# Substitutions in an antibody Fv against a BrnT family toxin

The site on the BrnT family toxin from *Sphingobium fuliginis* posed a problem of mixed chemistry. Helices carrying lysines and arginines lay beside strands with hydrophobic side chains, and a loop combined aromatic rings with both kinds of charge. A binder had to cover the nonpolar surface while accommodating the charged groups around it.

Target sequence: MEVESDPAKDATNIAKHGVSLQAAERFDWDTALVVEDDRFDYGEMRFYAVGYIGDRLHTLIYADGSHEDAVRAISLWPSTRAEVKRYEA

Starting Fv: VH: QVQLVESGGGVVQPGRSLRLSCAASGFTFSKYGMHWVRQAPGKGLEWVAVMFFDESQKDYVDSVKGRFTISRDNSKNTLYLQMNRLRAEDTAVYYCARNSAGGDDDYDYDKDYGMAVWGQGTTVTVSS VL: DIQMTQSPSSLSASVGDRVTITCRASQGIYVFLGWYQQKPGKAPKRLIYATDELDSGVPSRFSGSGSGTEFTLTISSVQPEDFVTYYCLQGRGTSQTFGGGTKVEIK

Here is the predicted structure of the unmutated complex.
Amino acid sequence: MEVESDPAKDATNIAKHGVSLQAAERFDWDTALVVEDDRFDYGEMRFYAVGYIGDRLHTLIYADGSHEDAVRAISLWPSTRAEVKRYEA
Amino acid sequence: QVQLVESGGGVVQPGRSLRLSCAASGFTFSKYGMHWVRQAPGKGLEWVAVMFFDESQKDYVDSVKGRFTISRDNSKNTLYLQMNRLRAEDTAVYYCARNSAGGDDDYDYDKDYGMAVWGQGTTVTVSS
Amino acid sequence: DIQMTQSPSSLSASVGDRVTITCRASQGIYVFLGWYQQKPGKAPKRLIYATDELDSGVPSRFSGSGSGTEFTLTISSVQPEDFVTYYCLQGRGTSQTFGGGTKVEIK
Repeated sequence: MEVESDPAKDATNIAKHGVSLQAAERFDWDTALVVEDDRFDYGEMRFYAVGYIGDRLHTLIYADGSHEDAVRAISLWPSTRAEVKRYEA
Repeated sequence: QVQLVESGGGVVQPGRSLRLSCAASGFTFSKYGMHWVRQAPGKGLEWVAVMFFDESQKDYVDSVKGRFTISRDNSKNTLYLQMNRLRAEDTAVYYCARNSAGGDDDYDYDKDYGMAVWGQGTTVTVSS
Repeated sequence: DIQMTQSPSSLSASVGDRVTITCRASQGIYVFLGWYQQKPGKAPKRLIYATDELDSGVPSRFSGSGSGTEFTLTISSVQPEDFVTYYCLQGRGTSQTFGGGTKVEIK
């Protein structure tokens, strides 16, 4: 899975969450929990995913990328305790 | 400093209309979704409506659908609630509140979401 | 709409007591639950977002837990300023729902 991202959003994500959006290239899609992110109508379908990057769970907001084998990473953070508990339940 | 100030409340008879305003300052208004929340005397909080930052999306609690219209004017940093066909049960303090998420071009809502900033409210009384 | 059942509607406590307030959602809301405090005559103030993330400046005696449909606000040692009303808010989707509120009263 190819990860696309906006450099300005990557800089913002690093400042807010201490994680580069490029780290999503190592996201474990096979074991991820993915739901539609419908907290807001973004004008596109967005997804809320919890999955491993290495041995730590991370939460990724993403949309479809520019082509079939790509996703566009929008926000990424180390999963909160509540998100980890939900994943492990 | 971030501030929301509601106005336009008053005493009106059932069936009449009011328009509430919420003036925003201290932040980039156009990047944030906005809510109306009301509280009837002696009662709990009730969410009323949301308008997201680009006006592409709004939603309402069922009891006001078809009667209330949320809108915004980003050039005036102002949120509005048009309240038509008012009923006695619409009597409440009306607060405006800002979503906490915002601040980038892609309209992201990350883990920090909800209503982080509140006004002090404006009172609407609907009585005969 | 997702309904939120908050309990108890009121409780009595002494300063220093542990206080627990519960909200139950009518369907799964993942972690999209916040807690709000309201003092008499004042606007609400957010305490917690995303189930267990403390808002800036909120004392560490406040904590949240839960997931899915059942959520809890805990005040580990209630202080004089905490004898006010608390609400949960679900944010799963565009519409929002407050719980009915819990008034915490001094014994």

Every structure here was predicted, and every binding outcome was inferred from those models without measurement. Binder residues carry HC (heavy chain) or LC (light chain), and unprefixed residues belong to the target. Numbering is sequential along each chain. Each round was built on and compared with the reference, the best design up to that point.

## Round 1: HC Asp106Gln, LC Val31Met

HC Asp106 in CDR-H3 grazed Lys9, and LC Val31 in CDR-L1 rested against Ala82 and Glu83. With glutamine and methionine in their places, the design ranked worse. It had no reliable pose, so contacts could not explain why.

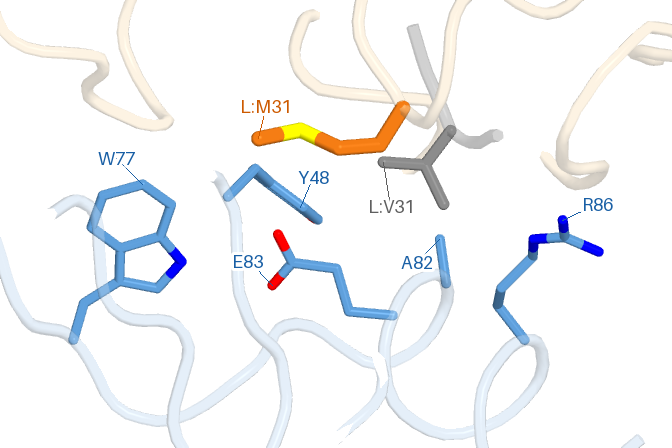
LC Val31Met near Ala82 and Glu83, with the old side chain gray, the new one orange and target residues blue. Dashes in these pictures mark polar contacts in a single prediction; the description keeps to bonds found in a majority of the models.

## Round 2: HC Phe52Ile, HC Phe53Met, LC Val31Phe

Both CDR-H2 phenylalanines lay against Phe40, while LC Val31 met Ala82 and Glu83. The substitutions were predicted to impair binding severely, and the complex could not be modelled with confidence. Lost aromatic packing or crowding at the helix may have contributed.

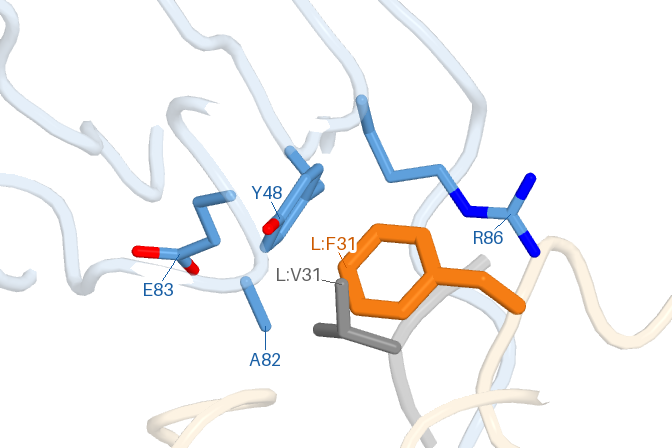
LC Val31Phe with Tyr48, Ala82, Glu83 and Arg86.

## Round 3: HC Phe52Trp, HC Tyr113Phe, LC Glu53Gln

HC Phe52 contacted Phe40, HC Tyr113 in CDR-H3 just reached Arg39, and LC Glu53 in CDR-L2 leaned on Thr80. This variant ranked better and became the reference.

Each new residue kept the same partner, and LC Arg92 gained a backbone-to-backbone hydrogen bond with Arg39. The larger indole may have covered Phe40 more fully, though its effect was not isolated.

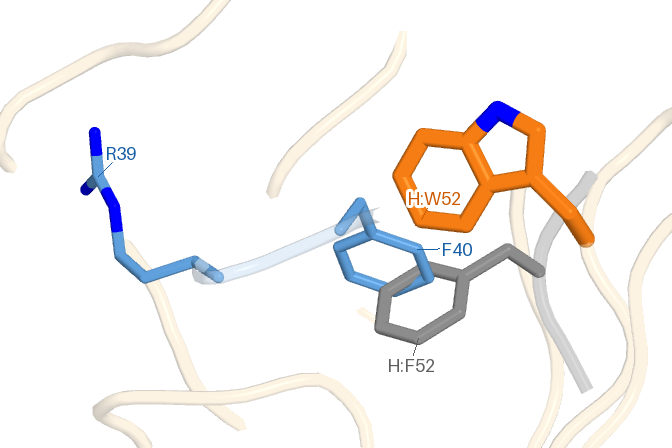
HC Phe52Trp beside Arg39 and Phe40.

## Round 4: HC Gln57Lys, HC Asp110Arg, LC Tyr30Phe

HC Gln57 in CDR-H2 hydrogen-bonded to the Asp41 backbone. HC Asp110 in CDR-H3 formed a salt bridge with Lys16 and a hydrogen bond with His17, and LC Tyr30 in CDR-L1 touched Val35 and Arg86. Together, the substitutions were predicted to improve binding and were carried forward.

In a shifted pose, HC Lys57 made a salt bridge with Asp41, HC Arg110 lay against Trp77, and LC Phe30 met Tyr48 and Arg86. HC Tyr109 traded packing against Arg39 for a backbone hydrogen bond and reached Ile74 and Ser75. These gains apparently outweighed the losses, which included the HC Asp108 salt bridge to Lys9 and the HC Lys111 contact with Trp77.

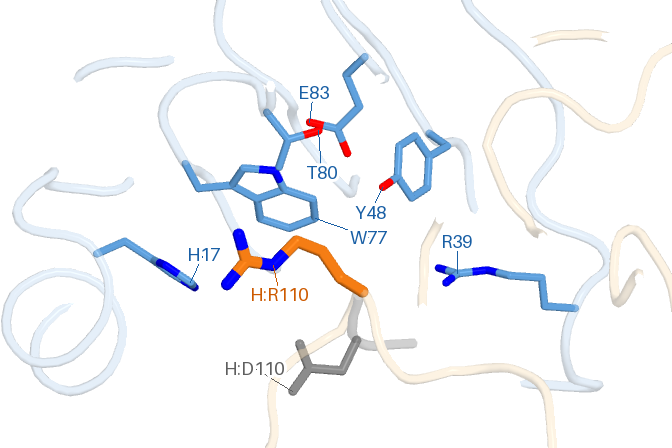
HC Asp110Arg near His17 and Trp77, with the old binder laid onto the new pose.

## Round 5: HC Tyr109Gln, HC Arg110Trp, LC Asp52Tyr

HC Tyr109 covered Ile61, Ile74, Ser75 and Trp77, HC Arg110 also touched Trp77, and LC Asp52 in CDR-L2 hydrogen-bonded to the Ala82 backbone. The result ranked far worse.

The pose moved, leaving HC Gln109 only brushing Arg39. HC Trp110 found Asp37, Arg39 and Tyr48, and LC Tyr52 met Ala82 and Lys85 without the hydrogen bond. The new packing probably could not replace the tyrosine's coverage of the strands.

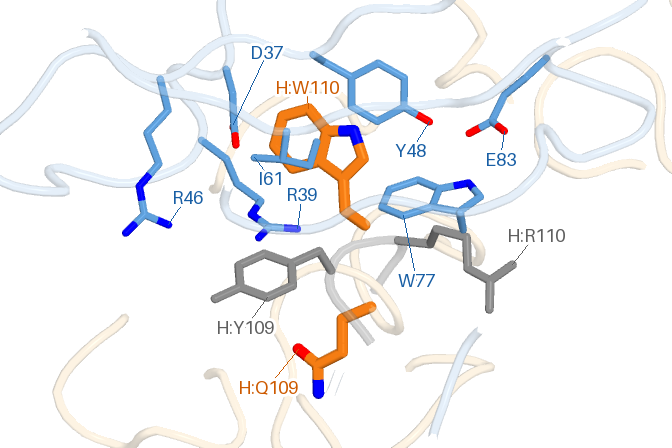
HC Arg110Trp and HC Tyr109Gln among Asp37, Arg39, Tyr48, Ile61 and Trp77.

## Round 6: LC Phe30Tyr, LC Arg92Tyr

LC Phe30 sat against Tyr48 and Arg86, and LC Arg92 in CDR-L3 hydrogen-bonded to the Glu36 backbone. Tyrosine at both positions was predicted to impair binding greatly.

LC Tyr30 kept its partners and added Leu33, but LC Tyr92 only skimmed Glu36 and Asp38. Losing the arginine's hydrogen bond and charge beside this acidic stretch seemed the likelier cause.

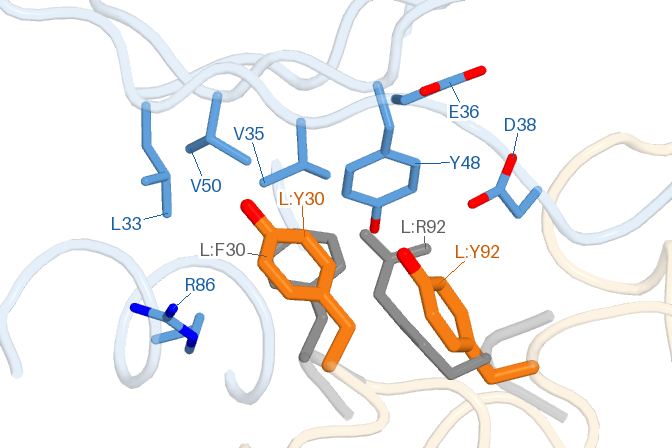
LC Phe30Tyr and LC Arg92Tyr with Leu33, Glu36, Asp38, Tyr48 and Arg86.

## Round 7: HC Tyr109Met, HC Asp112Pro

HC Tyr109 spanned the strand patch around Ile74 and Trp77, and HC Asp112 in CDR-H3 hydrogen-bonded to Tyr42. The pair of substitutions ranked worse.

HC Met109 preserved the backbone bond to Arg39 and much of the packing, exchanging Ile74 for Tyr42. HC Pro112 merely grazed Arg39. The missing Tyr42 hydrogen bond may have cost more than a new salt bridge from HC Asp105 to Lys9 returned.

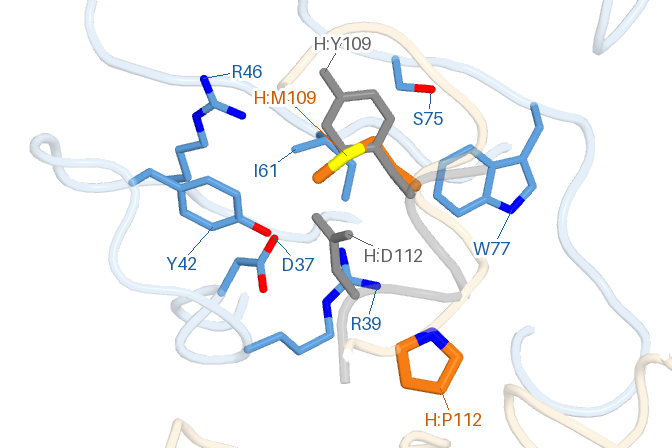
HC Tyr109Met and HC Asp112Pro with Arg39, Tyr42, Ile61 and Trp77.

## Round 8: HC Trp52Phe, HC Asp106Glu, HC Asp108His

HC Trp52 covered Phe40 and Asp41. Both CDR-H3 aspartates lightly touched Lys16, with HC Asp108 also near His17. A large impairment of binding was predicted.

As the pose shifted, HC Phe52 retained only Phe40, HC Glu106 had no consistent partner, and HC His108 brushed Arg39 and Arg46. HC Tyr109 lost its Arg39 bond and Trp77 contact, and HC Asp112 its Tyr42 bond, suggesting that CDR-H3 had been unseated.

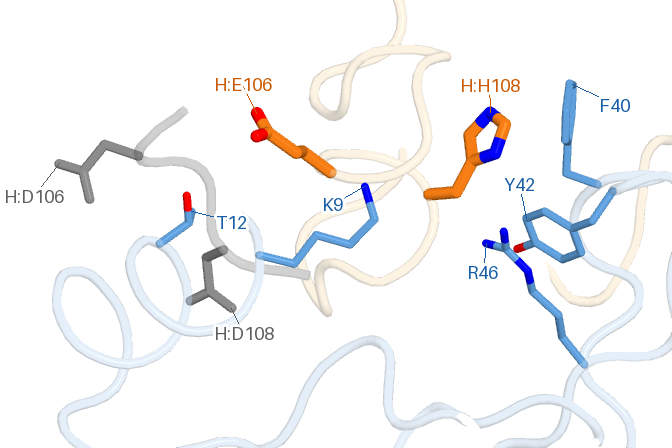
HC Asp108His and HC Asp106Glu with Lys9, Tyr42 and Arg46, the old binder overlaid on the new pose.

## Round 9: HC Asp108Glu, HC Arg110Ser, LC Asp52Ala

HC Asp108 skirted Lys16 and His17, HC Arg110 rested on Trp77, and LC Asp52 bonded to the Ala82 backbone. The variant ranked far worse and gave no dependable pose. Serine and alanine may have been unable to maintain the old contacts.

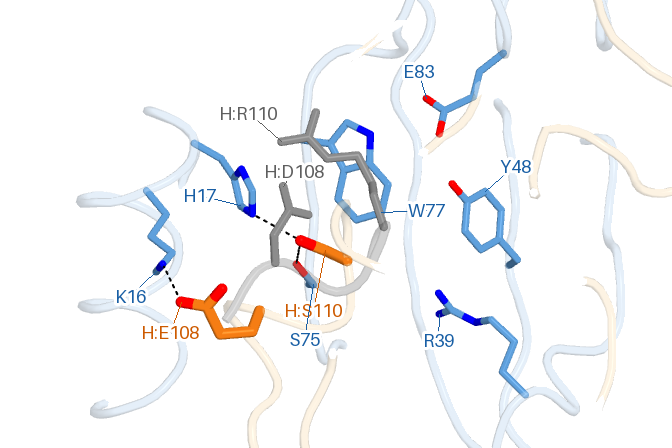
HC Arg110Ser and HC Asp108Glu near Lys16, His17 and Trp77.

## Round 10: HC Trp52Ile, LC Gln53His

HC Trp52 lay across Phe40 and Asp41, while LC Gln53 scarcely reached Thr80. These substitutions were predicted to impair binding sharply.

HC Ile52 kept both partners and LC His53 settled against Thr80, so the contacts alone did not explain the drop. Isoleucine may have offered too little surface compared with the broad, flat indole.

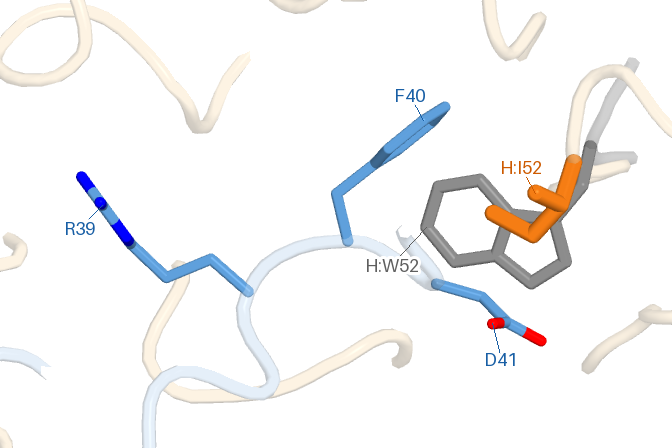
HC Trp52Ile beside Arg39, Phe40 and Asp41.

## Round 11: HC Arg110Val, LC Phe32His, LC Asp52Phe

HC Arg110 contacted Trp77, LC Phe32 in CDR-L1 pressed against Arg39 and Tyr48, and LC Asp52 held the Ala82 backbone. Their replacement ranked far worse. Without a trustworthy pose, the loss could not be traced to any one contact.

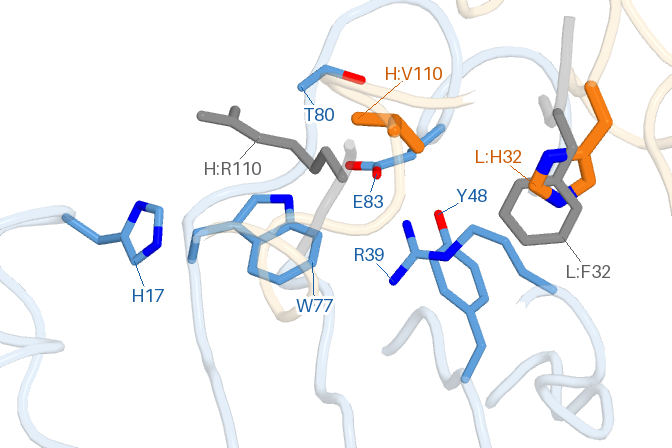
HC Arg110Val and LC Phe32His with Arg39, Tyr48 and Trp77.

## Round 12: HC Asp108Gln, LC Asp52Thr, LC Thr94Asp

HC Asp108 bordered Lys16 and His17, LC Asp52 bonded to Ala82, and LC Thr94 in CDR-L3 grazed Asp38. Predicted binding was greatly impaired, and the binder's placement was uncertain. An added carboxylate near Asp38 could have been repelled, but the other substitutions were also suspects.

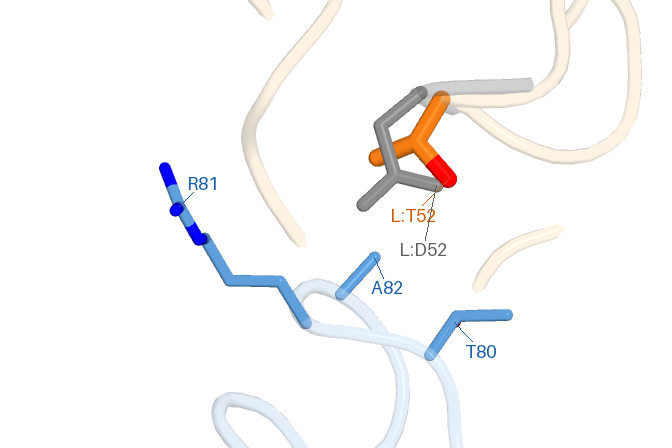
LC Asp52Thr near Thr80, Arg81 and Ala82, with the variant laid onto the earlier pose.

## Round 13: HC Asp112Ala, LC Arg92Gly

HC Asp112 hydrogen-bonded to Tyr42, and LC Arg92 to the Glu36 backbone. Truncating both gave a design that ranked worse.

HC Ala112 touched Arg39, and LC Gly92 made only glancing contact with Asp38 and Arg39. The loss of those hydrogen bonds was a plausible cause.

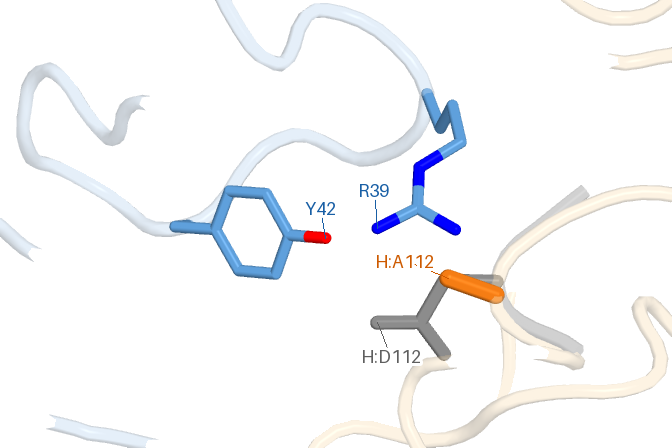
HC Asp112Ala with Arg39 and Tyr42.

## Round 14: HC Tyr107Glu, LC Thr94Arg

HC Tyr107 in CDR-H3 made marginal contact with Lys16, as LC Thr94 did with Asp38. The substitutions were predicted to improve binding, and both entered the reference.

HC Glu107 formed a salt bridge with Lys9 and touched Thr12, while LC Arg94 formed one with Asp41. HC Tyr109 also gained a hydrogen bond to Lys9. Matching the local charge at lightly engaged positions probably helped, though neither substitution was tested alone.

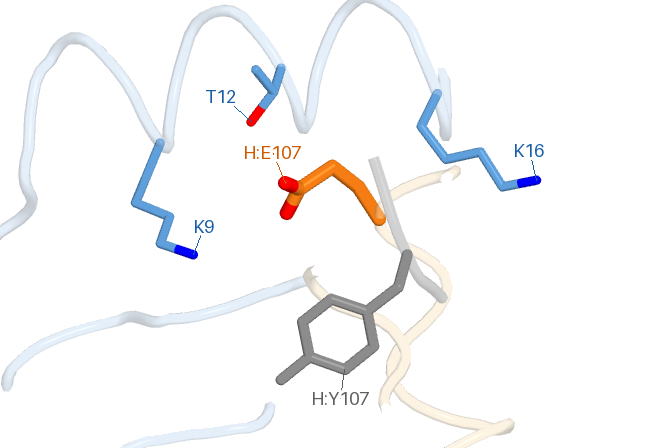
HC Tyr107Glu with Lys9, Thr12 and Lys16.

## Round 15: HC Gly33Phe, HC Ala101Gly, HC Asp112Asn

HC Gly33 in CDR-H1 and HC Ala101 in CDR-H3 had no lasting target contacts, whereas HC Asp112 bonded to Tyr42. This combination ranked worse.

HC Phe33 and HC Asn112 both met Phe40, and HC Gly101 remained unengaged. The Tyr42 bond disappeared, HC Glu107 left Lys9 and Thr12, and HC Tyr109 lost its Lys9 bond while gaining Ile61. Extra packing apparently did not make up for the polar losses.

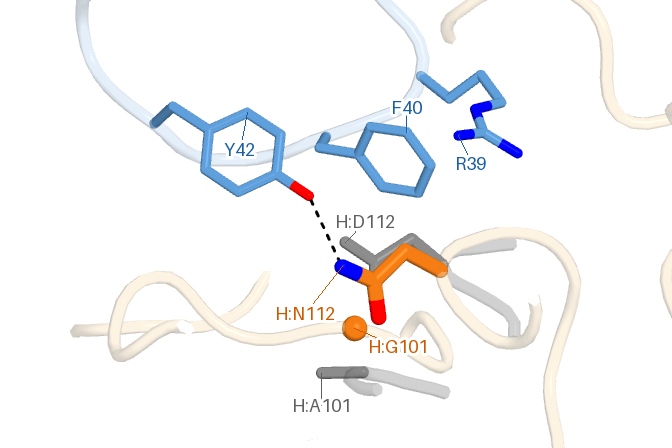
HC Asp112Asn and HC Ala101Gly with Arg39, Phe40 and Tyr42.

## Round 16: HC Trp52Phe, HC Glu107His, LC Gln53Asn

HC Trp52 covered Phe40 and Asp41, HC Glu107 engaged Lys9 and Thr12, and LC Gln53 brushed Thr80. Against the reference, the variant ranked far worse.

HC Phe52 and LC Asn53 kept the same partners. HC His107 made a backbone hydrogen bond to Lys16, which HC Asp108 no longer lay against. The lost Lys9 salt bridge and the smaller ring at HC 52 may both have mattered.

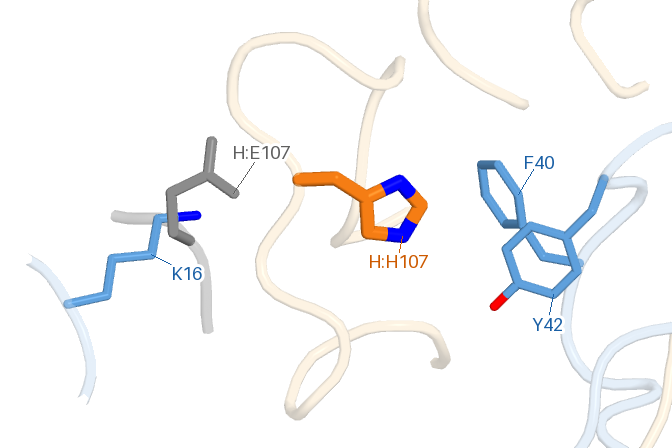
HC Glu107His with Lys16, Phe40 and Tyr42, the old binder superposed on the new pose.

## The resulting design

The round 14 design was the best overall. It ranked far better than the start and had a confidently predicted interface. It carried HC Phe52Trp, HC Gln57Lys, HC Tyr107Glu, HC Asp110Arg, HC Tyr113Phe, LC Tyr30Phe, LC Glu53Gln and LC Thr94Arg.

Final Fv: VH: QVQLVESGGGVVQPGRSLRLSCAASGFTFSKYGMHWVRQAPGKGLEWVAVMWFDESKKDYVDSVKGRFTISRDNSKNTLYLQMNRLRAEDTAVYYCARNSAGGDDDEDYRKDFGMAVWGQGTTVTVSS VL: DIQMTQSPSSLSASVGDRVTITCRASQGIFVFLGWYQQKPGKAPKRLIYATDQLDSGVPSRFSGSGSGTEFTLTISSVQPEDFVTYYCLQGRGRSQTFGGGTKVEIK

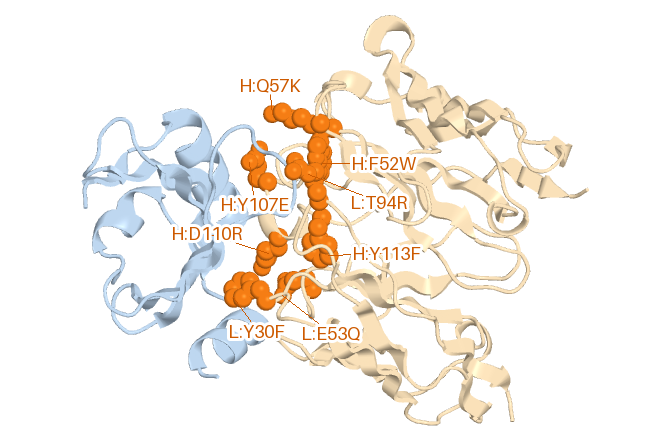
The final complex, with the target pale blue, the binder pale orange and side chains that differ from the start as orange spheres.

## What the predictions favored

Substitutions always came in groups, so preferences at single positions remained inferences. The predictions favored aromatic cover for the nonpolar surfaces: HC Trp52 on Phe40, HC Tyr109 across Ile74, Ser75 and Trp77, and LC Phe30 and LC Phe32 at Tyr48. HC Arg110 also lay on Trp77, despite the like charge of nearby Lys16.

Elsewhere, they favored locally matched charges. HC Lys57, LC Arg92 and LC Arg94 faced the acidic stretch from Glu36 to Asp41, while HC Glu107 faced Lys9. Short carboxylates supplied hydrogen bonds, HC Asp112 to Tyr42 and LC Asp52 to the Ala82 backbone.

The predictions disfavored every variant that shrank HC Trp52, enlarged LC Val31, or replaced HC Asp108, HC Tyr109, HC Arg110, HC Asp112, LC Asp52 or LC Arg92. Extra aromatic bulk ranked poorly when it came at the expense of established hydrogen bonds or salt bridges.